# Substitutions in a minibinder against a bacterial CoA-binding domain-containing protein

A tryptophan, set on a helix among lysine, isoleucine and arginine side chains, was the most distinctive residue of the site on this target, a bacterial CoA-binding domain-containing protein.

Target sequence: MQAAHNLIASASPTMSANPSYADEQDTMRRLLSGKTIAVVGLSPRPTRPSYDVARYLQQAGYRIVPVNPQHAGEDVLGEPCYASLTEAATTLAAAGQRIDLVDIFRRSEQVLPVVQEAATLGVGGIWVQLGIVNDEAMAVARNAGIPAVQDRCTKIEHWRLGIAEQK

Starting binder, 64 residues: DEEEIEELLEAIDNPEELRRFLRRQRRRLRREGYGRMESLYILFDRFMEGFSNESLDVFLDFFR

On the target, that tryptophan, W159, and its neighbours K155, I156 and R160 formed one part of the site. Another helix carried P49, D52 and V53, and loops supplied T47, R48, L130, D151, R152 and C153. The binder faced this surface with its third and fourth helices.

All structures were computed rather than measured, and each outcome came from comparing how a prediction model rated the interfaces. Every step altered the binder and was judged against the parent sequence, meaning the best design up to that point.

## Step 1. Positions 41 and 60

With Y to H at position 41 and L to I at position 60, the modelled interface improved. On helix 3, Y41 had rested against the target's P49, V53 and C153, whereas H41 kept P49 and formed a hydrogen bond to target D52. On helix 4, I60 retained the contact with target I156 and added L130. The binder's R64 also gained a hydrogen bond to the backbone of target D151. Better polar pairing and wider nonpolar contact may both have helped, but their shares could not be separated. Both substitutions were carried forward.

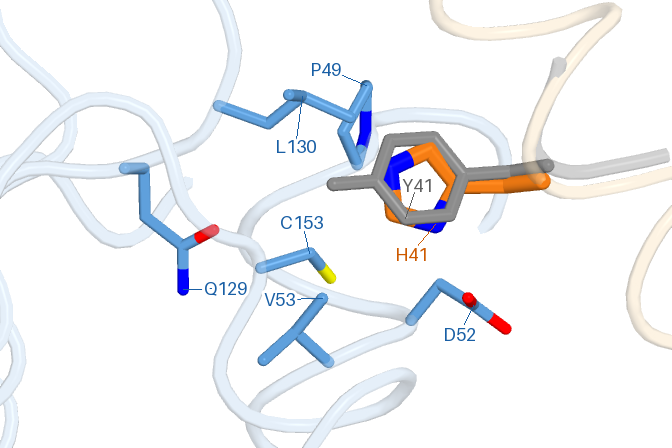
Y to H at position 41, with the old side chain in gray, the new one in orange and target residues, including P49, D52, V53 and C153, in blue. These views use one predicted model apiece and draw its polar contacts as dashes; the text counts only contacts that most of the models share.

## Step 2. Position 53

N to D at position 53 left predicted affinity essentially unchanged. Both side chains lay against target R160 from helix 4. Although aspartate can pair with arginine, no salt bridge appeared, and the parent sequence kept N53.

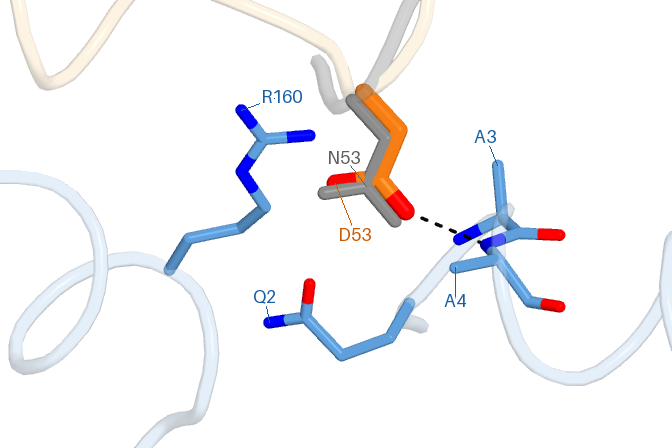
N to D at position 53, with target R160, Q2, A3 and A4.

## Step 3. Positions 44, 49 and 56

F to H at position 44, E to P at position 49 and L to M at position 56 together made the modelled interface deteriorate sharply. F44 had spanned the target's K155, I156 and W159, but the smaller, more polar histidine missed W159. Binder position 49 lost its marginal contact with the same tryptophan, and proline may have strained helix 3. M56 preserved the leucine's contacts, making the other two substitutions the likelier causes. None was retained.

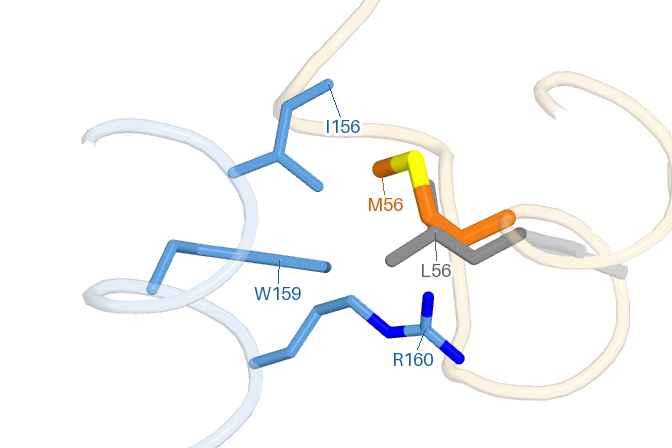
L to M at position 56, beside target I156, W159 and R160.

## Step 4. Positions 37, 41 and 48

After M to R at position 37, H to Y at position 41 and M to S at position 48, predicted affinity fell steeply. M37 had grazed target P49 and L130, while R37 leaned on P49 alone. Y41 recovered target V53 and C153 but gave up the hydrogen bond to D52, and S48 still met target W159. Elsewhere, binder E38 parted from target P49, and binder R64 lost its bond to the D151 backbone. The missing hydrogen bonds plausibly contributed, and the set was discarded.

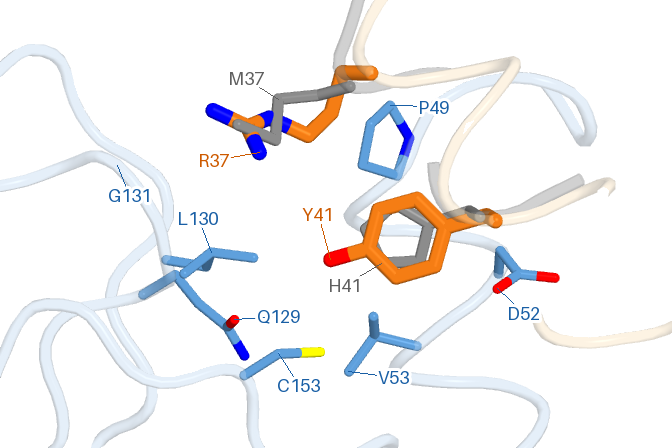
H to Y at position 41 and M to R at position 37, near target P49, D52, V53, L130 and C153.

## Step 5. Position 53

The substitution of N to P at position 53 caused predicted affinity to fall. Asparagine had sat against target R160, which proline only brushed. Proline also restricts the backbone and lacks an amide hydrogen, so it may have disturbed this end of helix 4. N53 stayed.

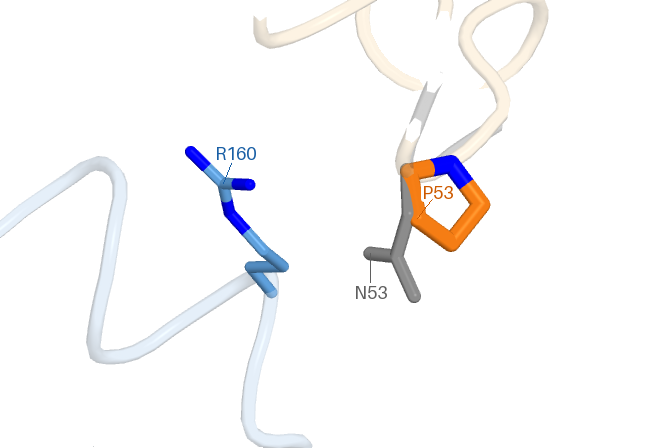
N to P at position 53, next to target R160.

## Step 6. Position 48

M to K at position 48 improved the modelled interface. Both residues reached target W159 from helix 3, but lysine offers a positive charge as well as a long aliphatic stem, a combination that may suit an electron-rich indole ring. The benefit could also have been indirect, since binder H41 now touched and hydrogen-bonded to target K155, and binder M37 settled onto target P49. K48 entered the parent sequence.

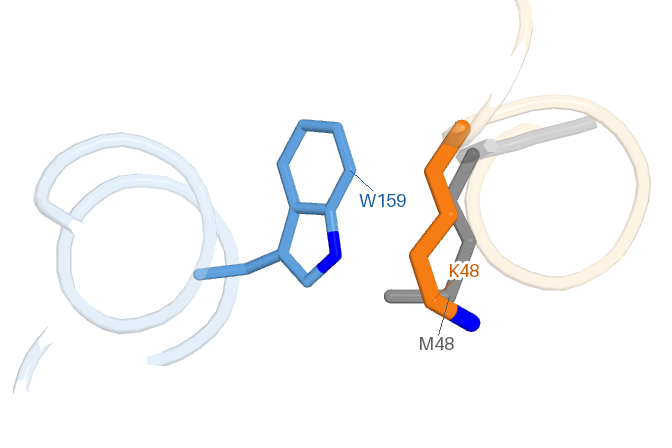
M to K at position 48, beside target W159.

## Step 7. Position 43

L to F at position 43 made no appreciable difference to the modelled interface. Although this position lay on helix 3, neither side chain made a lasting contact with the target, which probably explains why the larger ring was tolerated. It was not adopted.

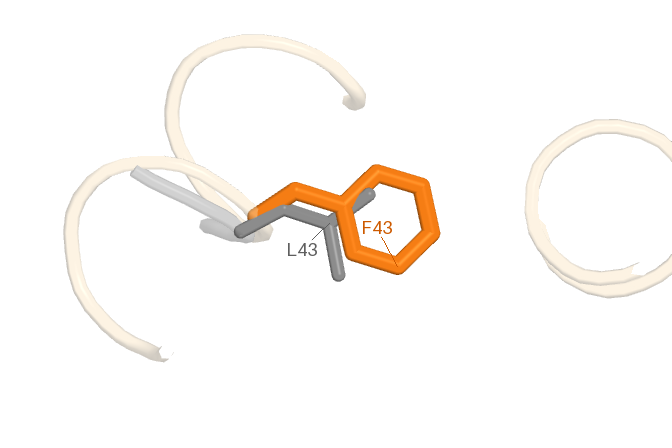
L to F at position 43, with no target residue near enough to be drawn.

## Step 8. Positions 38, 44 and 48

When E to N at position 38, F to L at position 44 and K to P at position 48 were combined, predicted affinity fell a long way. N38 kept target P49 but lost T47, L44 kept target I156 but lost K155 and W159, and P48 no longer engaged the target. The binder shifted, bringing its N53 against target R160 while its M37 left P49 and its H41 lost packing with D52 and the bond to K155. A smaller side chain at 44 and a helix-breaking proline could each have unseated helix 3. The parent sequence stood.

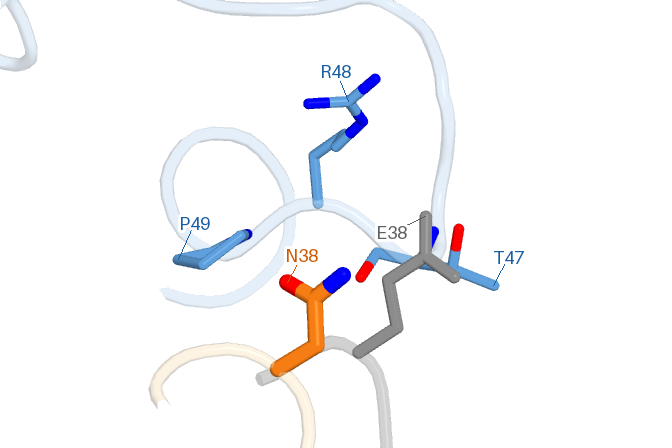
E to N at position 38, with target T47, R48 and P49.

## Step 9. Positions 30 and 35

Following R to E at position 30 and G to T at position 35, predicted affinity held about level. These positions, in helix 2 and the loop after it, had no persistent target contact before or after. The binder moved on the site and its M37 came away from target P49, at no evident net cost. Neither substitution was kept.

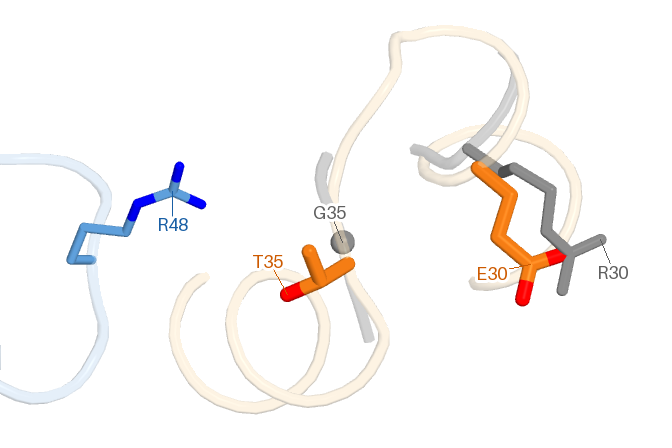
R to E at position 30 and G to T at position 35, with target R48.

## Step 10. Positions 5, 8 and 12

I to V at position 5, L to F at position 8 and I to V at position 12 were introduced together, and predicted affinity rose. All lay in helix 1, where neither the old nor the new residues engaged the target, so the contacts did not explain the gain. Altered packing within the binder was one possibility. All three joined the parent sequence.

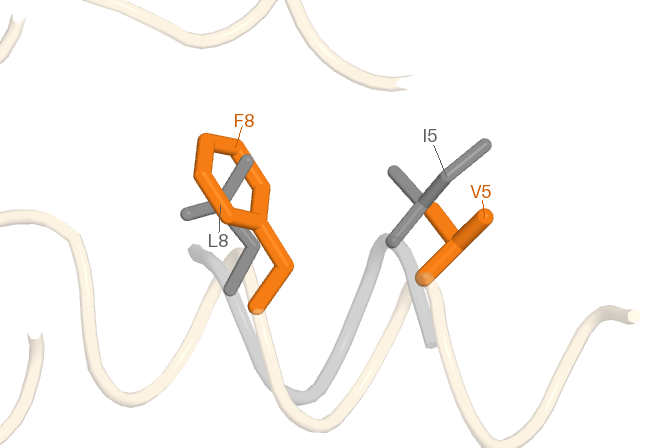
I to V at position 5 and L to F at position 8, with no target residue close enough to show.

## Step 11. Positions 53, 56 and 64

With N to D at position 53, L to E at position 56 and R to H at position 64, the modelled interface deteriorated severely. The binder could no longer be placed reliably, leaving only the old contacts to interpret. L56 had lain against target I156 and R160, and R64 had held target D151 through a salt bridge and a backbone hydrogen bond. Because D53 had been harmless in step 2, suspicion fell on putting a carboxylate beside the nonpolar I156, on removing the arginine, or on both. The variant was dropped.

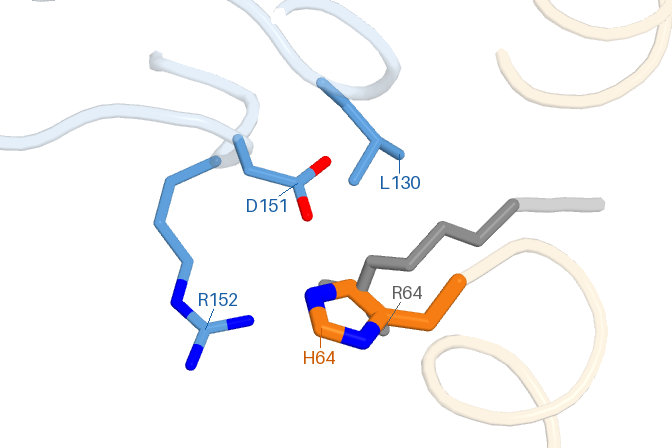
R to H at position 64, with target L130, D151 and R152.

## Step 12. Positions 26, 41 and 52

R to Y at position 26, H to Y at position 41 and S to T at position 52 produced a large fall in predicted affinity. Binder positions 26 and 52 stayed out of the interface. Y41 again lay on target P49, V53 and C153, forfeiting the histidine's hydrogen bonds to D52 and K155. Binder M37 and E38 also left target P49, and binder R64 lost its packing against D151. Tyrosine was the likeliest cause, although it was not tested alone. Nothing was carried forward.

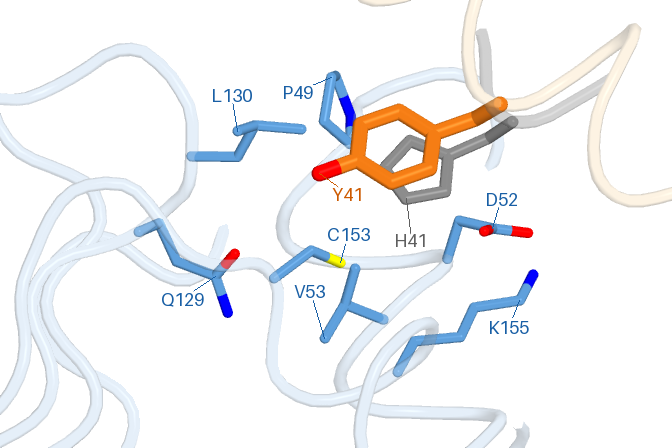
H to Y at position 41, among target P49, D52, V53, C153 and K155.

## Step 13. Positions 40, 43 and 60

This step combined L to K at position 40, L to F at position 43 and I to L at position 60, and the modelled interface deteriorated greatly. L40 had only skimmed target L130 and I156, whereas K40 pressed on L130. L60 kept target I156 but lost L130, and F43 remained out of contact. Binder L56 gained target W159, but binder M37 lost L130, E38 lost P49 and H41 lost its bond to K155. A charged residue may have displaced better-suited nonpolar partners from L130. The parent sequence was retained.

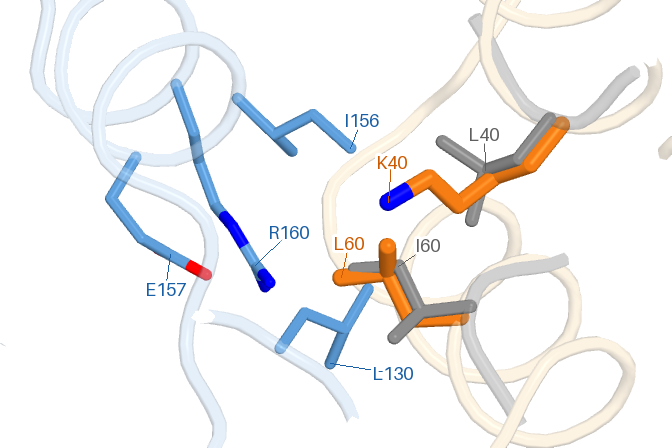
I to L at position 60 and L to K at position 40, near target L130, I156, E157 and R160.

## Step 14. Positions 37 and 56

On pairing M to Q at position 37 with L to Y at position 56, predicted affinity fell sharply. Methionine had covered target P49 and L130, which the more polar glutamine scarcely reached. The bulky Y56 kept target R160 but exchanged I156 for W159. Each substitution thus withdrew contact from aliphatic target residues, and either could have driven the loss. Both were rejected.

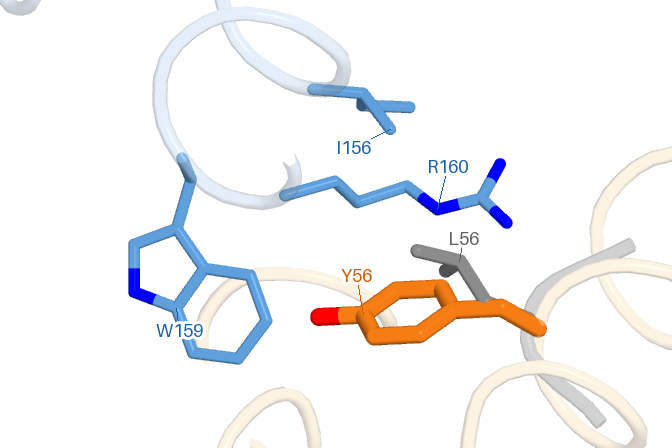
L to Y at position 56, beside target I156, W159 and R160.

## Step 15. Position 48

With K to S at position 48, the modelled interface deteriorated. Serine still touched target W159, but lacked the length and charge that may have suited lysine to the ring. Contacts also changed elsewhere: binder N53 and L56 gained target R160 and W159, respectively, while binder M37, E38 and H41 lost packing against target P49, T47 and D52. This suggested that position 48 influenced the seating of helix 3. K48 remained.

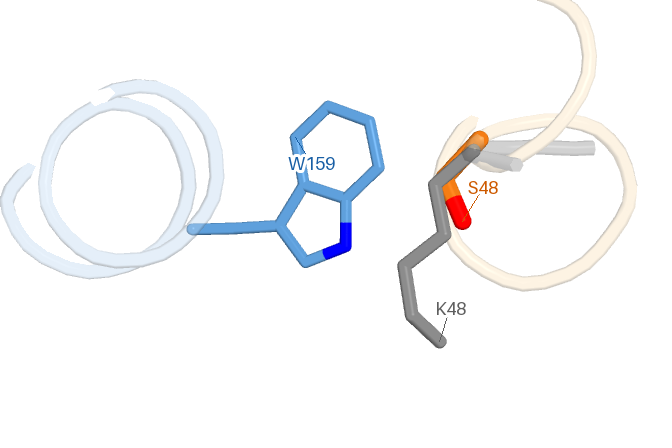
K to S at position 48, next to target W159.

## Step 16. Position 44

F to I at position 44 brought a steep fall in predicted affinity. The phenyl ring had lain across target K155, I156 and W159, whereas isoleucine made only glancing contact with I156. Binder M37, E38 and H41 also lost packing against target P49, T47 and D52, respectively. As a lone substitution, this indicated that hydrophobicity was not enough here and that the ring's reach and flat shape probably mattered. F44 was kept.

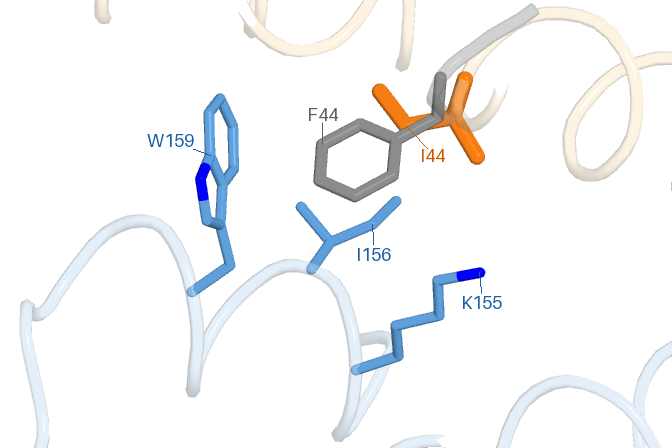
F to I at position 44, with target K155, I156 and W159.

## Step 17. Positions 41 and 48

H to Y at position 41, together with K to R at position 48, made the modelled interface deteriorate. Y41 traded the hydrogen bonds to target D52 and K155 for contact with V53 and C153. R48 stayed on target W159 but placed its positive charge near that of K155. Binder M37 lost target P49, and binder E38 lost both T47 and P49. Lost hydrogen bonds and charge repulsion were both plausible causes, and neither substitution was adopted.

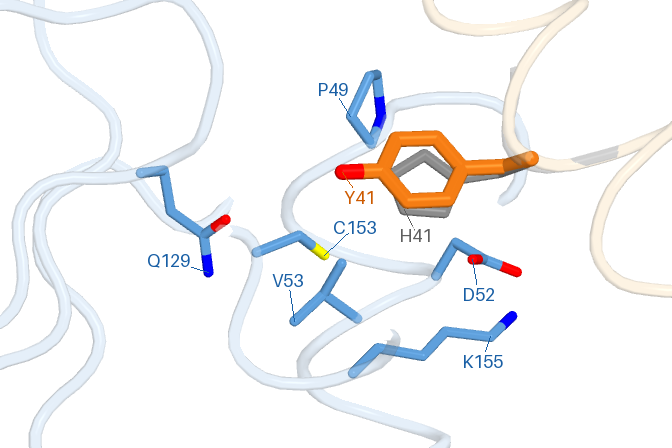
H to Y at position 41, surrounded by target P49, D52, V53, C153 and K155.

## The final design and what the target favored

The best design was the one reached in step 10. It carried V5, F8, V12, H41, K48 and I60, and its modelled interface was confidently predicted and greatly improved over the start.

Final binder sequence: DEEEVEEFLEAVDNPEELRRFLRRQRRRLRREGYGRMESLHILFDRFKEGFSNESLDVFIDFFR

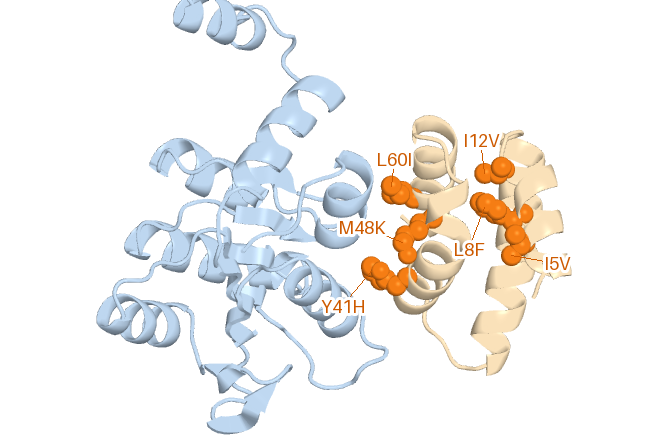
The whole final complex, with the target in pale blue, the binder in pale orange and side chains that differ from the start as orange spheres.

The predictions favored a binder anchored by helix 3. That helix did best with phenylalanine at 44, lying across target K155, I156 and W159; histidine at 41, a compact polar ring bonding to target D52 and K155; and lysine at 48, long and positively charged, against target W159.

Around these, the favored design used nonpolar side chains, with M37 on target P49 and L130, L56 on target I156 and R160, and I60 on target L130 and I156. Salt bridges joined binder E38, D45, D57 and R64 to target R48, K155, R160 and D151, respectively, although none was tested in isolation.

Single substitutions argued against isoleucine at 44, serine at 48 and proline at 53. Less directly, combined substitutions argued against tyrosine at 41, leucine or histidine at 44, proline in helix 3, polar or charged residues at 37 and 40, glutamate or tyrosine at 56, and histidine at 64. Overall, the predictions favored an aromatic ring beside the target's tryptophan, nonpolar cover for L130 and I156, and polar partners for the charged residues around them.